Redesigning a nanobody against a ParE-like toxin domain

The target was a ParE-like toxin domain-containing protein from bacteria, a relative of the toxins found in bacterial toxin-antitoxin pairs. The binder was a nanobody, a single antibody domain that meets its target mainly through three loops, CDR1, CDR2 and CDR3. Every structure and every ranking described here was computed, and none of it should be taken as a laboratory result. Residues are numbered sequentially along each chain as shown.

Target sequence: MQSRTTRQFWRLFRDLPFPAQRDAKRAYRLFQSNPAHPGLQFKRLEGEDNIYSVRIGLEYRALAVMKKDRVVWYWIGGHSEYDHLV

Starting nanobody: EVQLVESGGGLVQPGGSLRLSCVGSGRTSFILSRGWYRQAPGQEPEFLARITLRGRIKYADSVKGRFTISRDLAKSTVYLQMDYLKPEDTAVYYCNALDLEGLRHAWGQGTQVTVSS

In silico complex, binder last:
């Protein structure tokens, strides 16, 4: 499974506390090696849209859109913000 | 880009009911949430209700208990059931969608609701 990030994703990433940035980089490396790893909780969100989420540490999430065989990451942020968005 | 089209507005007596529909078309696969706003002449837009991708719902206090948001995912359609309508509910009603790309809002052109006194 191929993975890409967006400029939007990196802008949001840079606003995170450094521990969250470190956890995000770890999750990204894990995703590249095994997207099914249980620690990621990589899953499609409910509804008709092809929007997926992953868990990053205890308090953070990221959102992506699946395009055929490619995952494109658009958003990263805290769980509270995530609950407001989805 | 997503396009939104509202329908179902019209003239209704106080105490009556009306159901608005909002059909989405185009790139709907990026939509995180959909909602309803209204605007009366000379007033600021007012949030009414929102439903997220996962089905979480929020209502403004002013309409809670009278308005109900729902959706039909197969038709890419969101509804606003409005009960116990009052003259103060007279406004243009807009549907809205939050797009994951750029976290931008898309808006419909609006539908007029008039509650006669």
């Amino acid at each position: 499974m191929q993975s890409r990030t967006t400029r939007q994703f990196w802008r949001l990433f840079r606003d995170l506390p450094f521990p969250a940035q470190r956890d995000a980089k770890r999750a990204y490396r894990l995703f590249q090696s095994n997207p099914a790893h249980p620690g990621l909780q990589f899953k499609r969100l409910e509804g008709e849209d092809n929007i997926y989420s992953v868990r990053i540490g205890l308090e953070y999430r990221a959102l992506a859109v699946m395009k055929k065989d490619r995952v494109v990451w658009y958003w990263i942020g805290g769980h509270s913000e995530y609950d407001h968005l989805v | 880009e997503v396009q939104l089209v509202e329908s179902g507005g019209g003239l209704v007596q106080p105490g009556g009911s009306l159901r608005l529909s909002c059909v989405g078309s185009g790139r709907t696969s990026f939509i995180l949430s959909r909602g309803w706003y209204r605007q009366a002449p000379g007033q600021e837009p007012e949030f009414l209700a929102r439903i997220t991708l996962r089905g979480r719902i929020k209502y403004a206090d002013s309409v809670k208990g009278r308005f109900t948001i729902s959706r039909d995912l197969a038709k890419s359609t969101v509804y606003l059931q409005m009960d116990y309508l009052k003259p103060e509910d007279t406004a243009v009603y807009y549907c809205n969608a939050l797009d994951l790309e750029g976290l931008r809002h898309a808006w419909g052109q609006g539908t007029q609701v008039t509650v006669s006194s």

In the starting model, CDR1 and CDR3 lay over a largely hydrophobic patch on the target's strands. Phe30 of the binder packed on target Val65 and Tyr74, Leu100 packed on Leu63 and Tyr74, and Leu103 packed on Trp75. The backbones of Leu100 and Gly102 hydrogen-bonded to target Gln8. CDR2 covered the target's C-terminal end and a nearby loop: Thr52 and Arg54 met Leu85 and Val86, Arg56 reached Asp83, and Leu53 sat among Leu45, Gly47, Asp49 and Ile51. This nanobody was the first parent, the design against which each new one was compared until another replaced it.

The first design carried one change, L100I, in CDR3. Leu100 packed on target Leu63 and Tyr74, and its backbone hydrogen-bonded to Gln8. The change was predicted to be harmless, with a ranking about level with the parent's, and the parent was kept. Ile100 reproduced all of those contacts, probably because isoleucine is as hydrophobic as leucine and nearly the same shape.

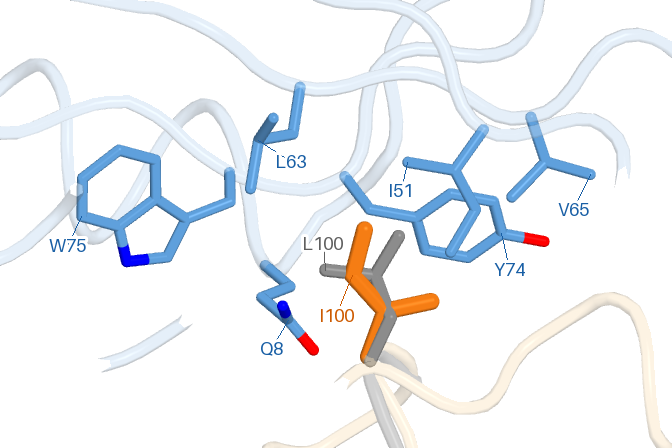
L100I beside target residues Gln8, Ile51, Leu63, Val65, Tyr74 and Trp75, with the old side chain gray, the new one orange and the target blue. Throughout, dashed lines are the polar contacts of just the one model drawn; some don't hold up in repeat predictions, and the text doesn't count them.

The next design combined three changes: I31H and S33L in CDR1 and R54N in CDR2. Ile31 only grazed target Asp49 and Ile51, and Ser33 only grazed Leu85. Arg54 did more, packing on Leu45 and Val86 and pairing backbone to backbone with Val86, although its positive charge lay near that of Lys43. The trio was far inferior by the score, so the parent stayed. The model gave no dependable placement for the new side chains, and the changes cannot be blamed separately.

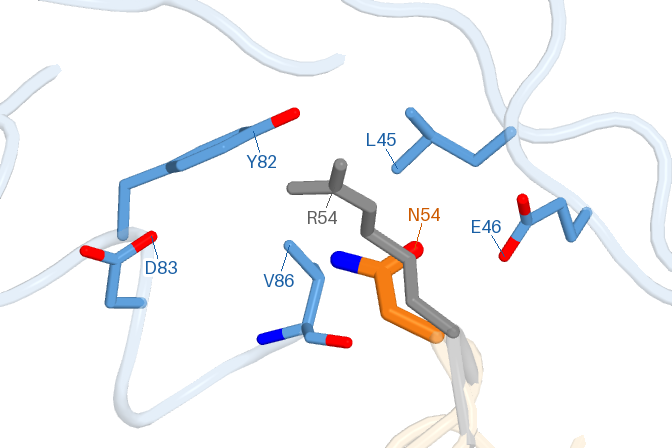
R54N, laid onto the earlier design's pose, near target residues Leu45, Glu46, Tyr82, Asp83 and Val86.

S33T then tested position 33 by itself. Ser33 had only a marginal contact with target Leu85, and threonine keeps the hydroxyl while adding a methyl group. This design ranked far worse, and the parent was retained. No reliable pose was available to show why. One inference is that this part of CDR1 has little room for a larger side chain, which would also fit the poor result of the group containing S33L.

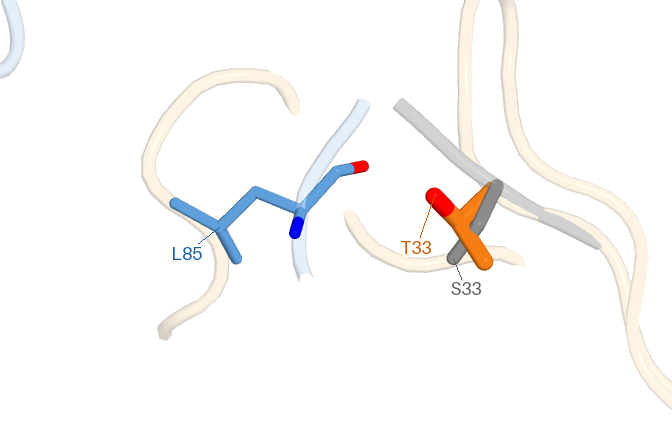
S33T, laid onto the earlier design's pose, near target residue Leu85.

Two CDR1 changes came next, F30R and L32P. Phe30 packed on target Val65 and Tyr74, and Leu32 packed on Leu85, so both belonged to the hydrophobic contact. Together they were predicted to be severely harmful, and the parent did not change. The new contacts could not be resolved with confidence. A charged arginine is a poor substitute for an aromatic ring on a greasy surface, which may have contributed, but the pair does not show which change mattered more.

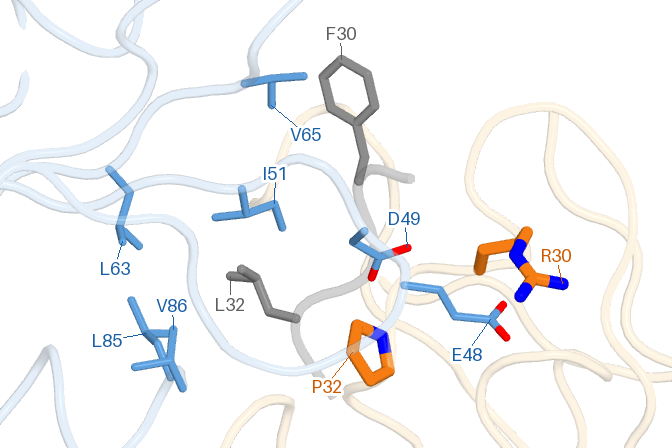
F30R and L32P, laid onto the earlier design's pose, near target residues Glu48, Asp49, Ile51, Leu63, Val65, Leu85 and Val86.

The following design changed L98I in CDR3, where Leu98 made a slight contact with target Leu85. It ranked about the same as the parent, which was kept. Ile98 had no steady contact of its own, but elsewhere Arg54 formed a salt bridge with target Asp83 and Leu103 packed on Leu85. Swapping one aliphatic side chain for another of equal size at the edge of the interface probably altered little.

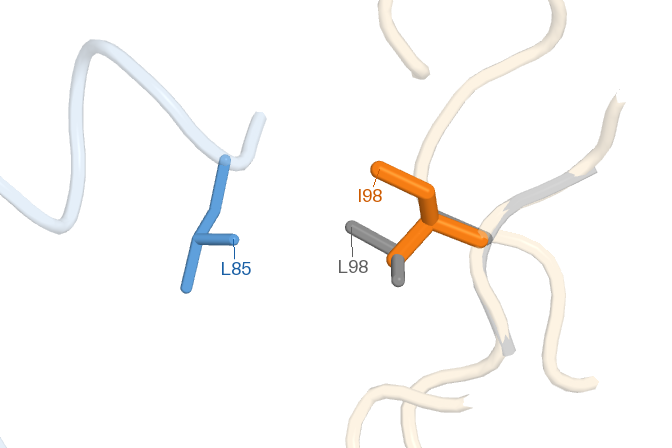
L98I near target residue Leu85.

Another three-part design joined R54Q and R56M in CDR2 with L100A in CDR3. Arg54 packed on target Leu45 and Val86, Arg56 packed on Asp83 and its side chain hydrogen-bonded to that residue's backbone, and Leu100 covered Leu63 and Tyr74. The combination ranked far worse, leaving the parent in place. Its pose was too uncertain to yield new contacts. Alanine offers much less hydrophobic surface than leucine, a plausible part of the loss, but all three positions had been in contact and their shares cannot be divided.

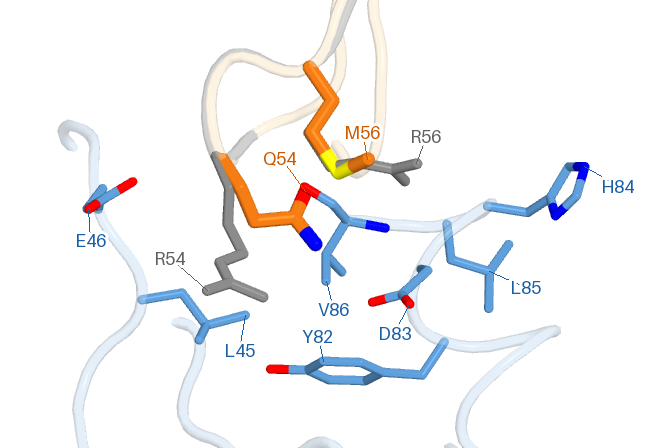
R54Q and R56M, laid onto the earlier design's pose, near target residues Leu45, Glu46, Tyr82, Asp83, His84, Leu85 and Val86.

L100H returned to position 100 alone, where Leu100 packed on target Leu63 and Tyr74 and its backbone hydrogen-bonded to Gln8. This single change was far inferior by the score, and the parent stood. No trustworthy pose emerged. Since isoleucine had been tolerated here, the likely difference is polarity: histidine is a less suitable partner for a hydrophobic patch.

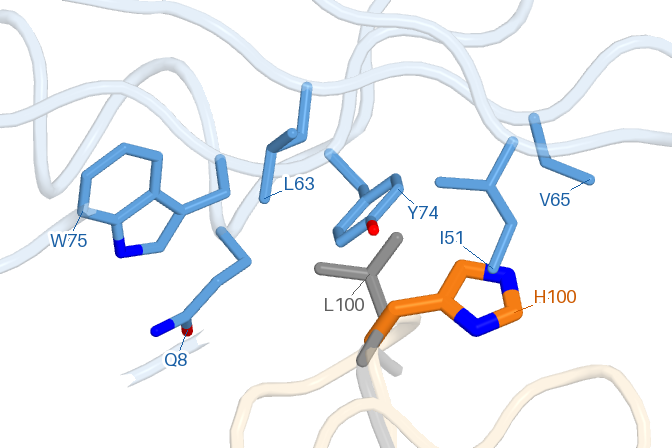
L100H near target residues Gln8, Ile51, Leu63, Val65, Tyr74 and Trp75.

The next pair was F30R in CDR1 and R54N in CDR2. Phe30 was the aromatic contact to target Val65 and Tyr74, and Arg54 packed on Leu45 and Val86. The pair was predicted to be strongly harmful, and the parent was unchanged. Again the placement was unreliable. Replacing the ring with a charge may have hurt, but both changes had so far appeared only in company, so neither can be held responsible alone.

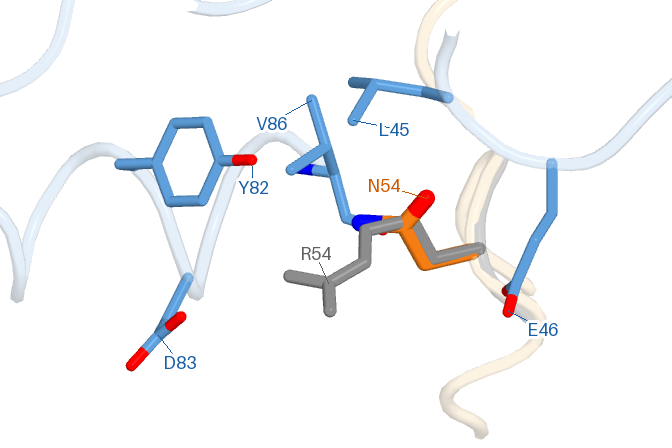
R54N, laid onto the earlier design's pose, near target residues Leu45, Glu46, Tyr82, Asp83 and Val86.

T52L and L100Q followed. Thr52 packed on target Leu85 and Val86, and its side chain hydrogen-bonded to the backbone of Val86; Leu100 packed on Leu63 and Tyr74. This design ranked far worse, and the parent was kept. The model could not place the new side chains securely. Glutamine's polarity would suit the hydrophobic patch poorly, in line with the histidine result, but the effect of T52L remains unknown.

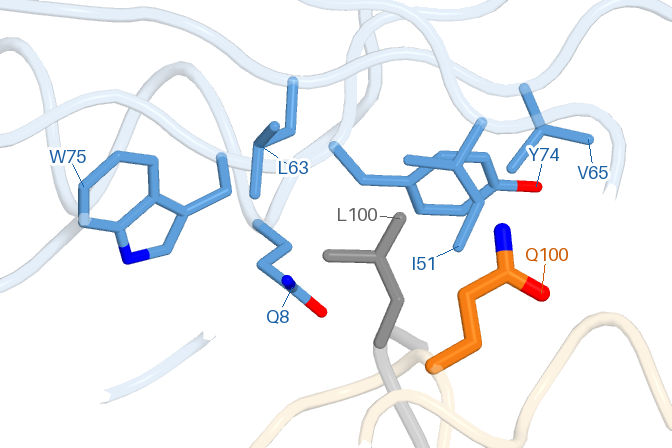
L100Q, laid onto the earlier design's pose, near target residues Gln8, Ile51, Leu63, Val65, Tyr74 and Trp75.

Two neighbors in CDR2 were then changed together, L53F and R54L. Leu53 packed on target Leu45, Gly47, Asp49 and Ile51, while Arg54 packed on Leu45 and Val86 and paired with the backbone of Val86. By the score the design was far inferior, so the parent remained. With no dependable pose, the contacts do not explain the result. Phenylalanine may have been too large for leucine's place, but R54L confounds that reading.

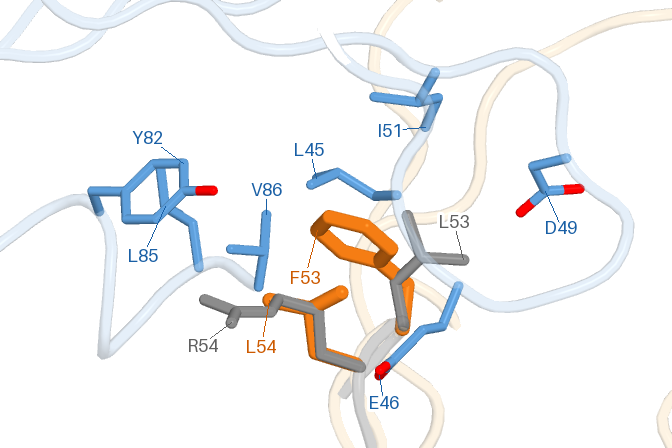
L53F and R54L, laid onto the earlier design's pose, near target residues Leu45, Glu46, Asp49, Ile51, Tyr82, Leu85 and Val86.

The next design carried T52F in CDR2 with D99L and H105R in CDR3. Thr52 packed on target Leu85 and Val86 and hydrogen-bonded to the backbone of Val86, whereas Asp99 and His105 had no steady target contact. The trio ranked better and became the new parent, with all three changes carried forward. Phe52 gave up the hydrogen bond but packed on His84, Leu85 and Val86, while residues 99 and 105 still made no steady contact. Elsewhere, Leu53 gained packing on Val86 and Arg54 a salt bridge with Asp83. The larger aromatic surface of Phe52 is a likely contributor, though the trio does not isolate it.

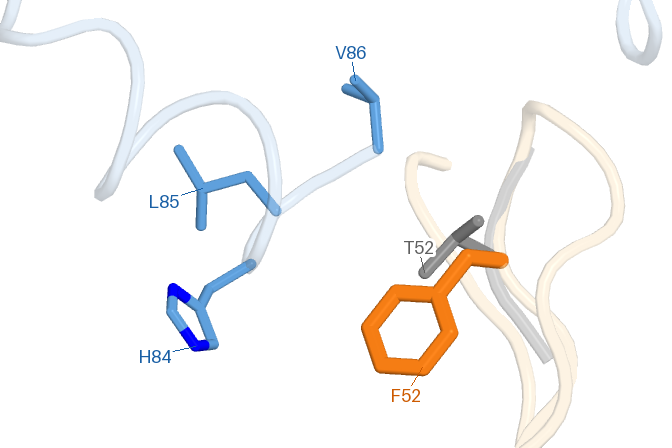
T52F near target residues His84, Leu85 and Val86.

On this parent, T28N was tried in CDR1, where Thr28 had only a fleeting contact with target Glu48. The change was predicted to be harmless, ranking about level, and was not carried forward. Asn28 made no steady contact. Phe30 gained packing on Asp49 and Ile51, and the backbone of Ile31 gained a hydrogen bond to Asp49, yet the ranking did not move. The exchange of one small polar residue for another at the rim probably mattered little.

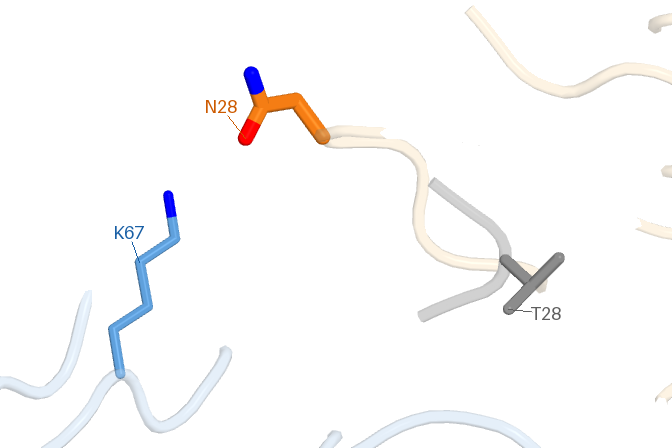
T28N near target residue Lys67, with the old binder laid onto the new pose.

G55N in CDR2 and L98Q in CDR3 were paired next. Gly55 had no steady target contact, and Leu98 only grazed Leu85. The pair was superior by the score, and both changes entered the new parent. Gln98 now packed on Leu85, while Asn55 still touched nothing steadily. The side chain of Arg56 gained a hydrogen bond to the backbone of Val86, and Arg54 paired with the backbone of Glu46 but lost its salt bridge with Asp83. Glutamine's longer side chain may have helped it reach Leu85, but the benefit belongs to the pair.

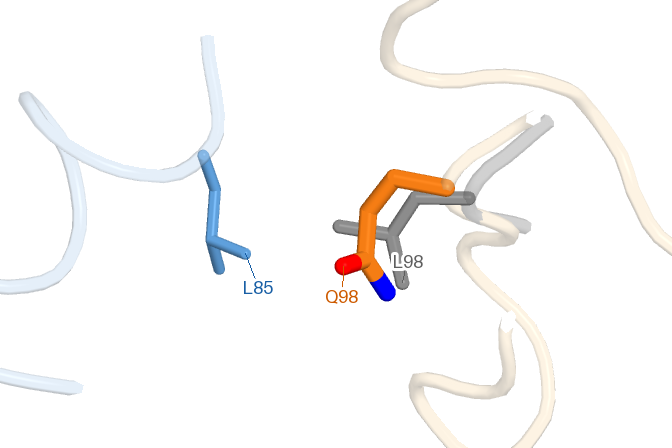
L98Q near target residue Leu85.

G102S followed in CDR3. Gly102 used its backbone to hydrogen-bond to target Gln8. This single change was predicted to be helpful, and the design became the parent. Ser102 lost that hydrogen bond and kept only a slight contact with Gln8, while Leu100 gained packing on Ile51 and Leu103 on Gln8. The added packing by the neighboring leucines may have outweighed the lost bond, although the contacts do not prove it.

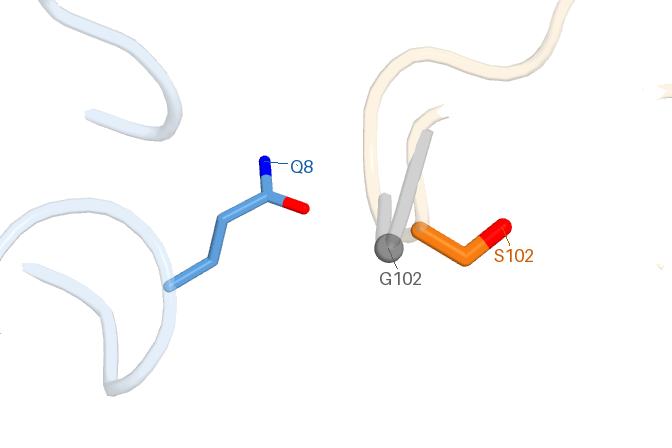
G102S near target residue Gln8.

L53S and L103F came together on this parent. Leu53 packed on target Leu45, Ile51 and Val86, and Leu103 packed on Gln8 and Trp75. The design ranked far worse, and the parent was retained. Ser53 kept its packing only on Leu45, though its backbone paired with Glu46 and Gly47; Phe103 kept both old contacts and added Leu12. Arg54 lost its contacts with Leu45 and Glu46. The small, polar serine probably left hydrophobic surface uncovered, but L103F was not tested separately.

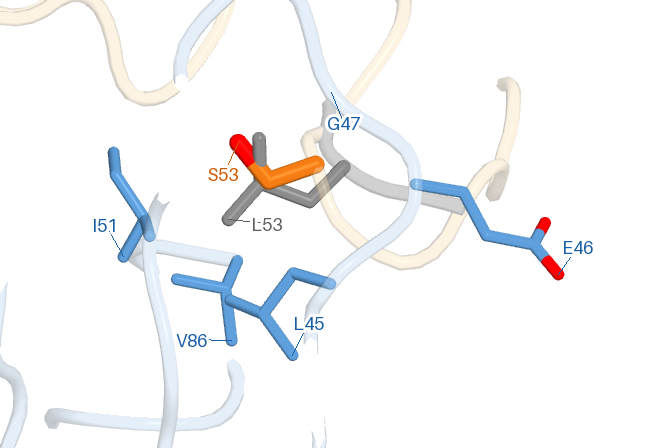
L53S near target residues Leu45, Glu46, Gly47, Ile51 and Val86.

The next design put back three earlier residues through F52T, N55G and S102G. Phe52 packed on target Leu85 and Val86, Asn55 had no steady contact, and Ser102 lightly touched Gln8. The group was predicted to be strongly harmful, so the parent kept its changes. Thr52 regained the hydrogen bond to the backbone of Val86 but no longer packed on Leu85, and the backbone of Gly102 again bonded to Gln8. Arg27 lost salt bridges with Glu48 and Asp49. Losing the aromatic surface at position 52 is one plausible cause among three changes.

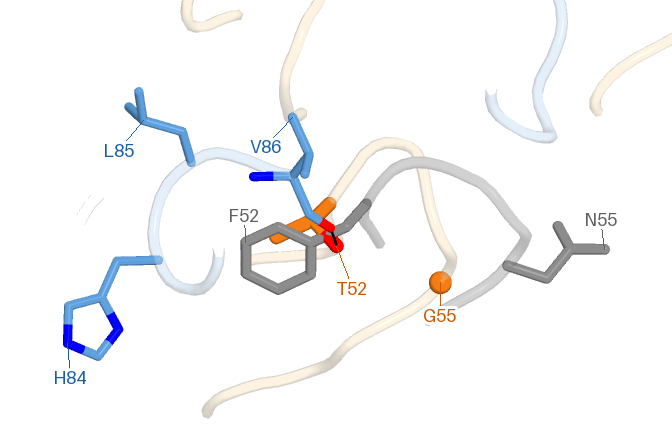
F52T and N55G near target residues His84, Leu85 and Val86.

The best design overall was therefore the parent established by G102S. It differed from the starting nanobody by T52F, G55N, L98Q, D99L, G102S and H105R, and it ranked far better than that start.

Final nanobody: EVQLVESGGGLVQPGGSLRLSCVGSGRTSFILSRGWYRQAPGQEPEFLARIFLRNRIKYADSVKGRFTISRDLAKSTVYLQMDYLKPEDTAVYYCNAQLLESLRRAWGQGTQVTVSS

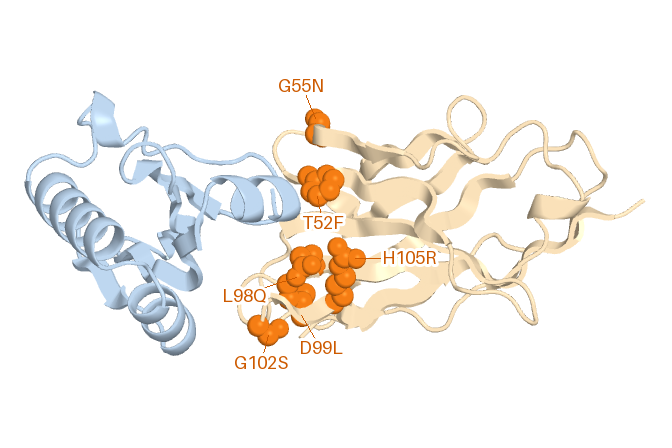
The whole final complex, with the target pale blue, the binder pale orange and the side chains that differ from the start shown as orange spheres.

The predictions favor a binder that covers this target's hydrophobic patch with matching side chains and meets its acidic loop with positive charge. Position 100 carried the clearest lesson: leucine or isoleucine suited target Leu63 and Tyr74, histidine alone was strongly disfavored, and alanine and glutamine appeared only in groups that fared badly. Phe30 is best kept aromatic, since both designs with arginine there ranked far worse, though each held a second change. Leucine at 53 and phenylalanine at 52 looked favorable against Leu45, Ile51, Leu85 and Val86, again from combined changes. In the final model, Arg27 and Arg34 formed salt bridges with target Glu48, and Arg27 also with Asp49, while Arg56 hydrogen-bonded to the backbones of Asp83 and Val86. Arg54 was replaced only within poorly ranked groups, so keeping it is prudent rather than proven. Small Ser33 should not be enlarged, as even threonine was costly. Serine was favored over glycine at 102, and glutamine at 98 was promising but tested only with G55N. Above all, the predictions advise against placing polar or charged side chains on the hydrophobic patch, and against trading away several contacting residues at once.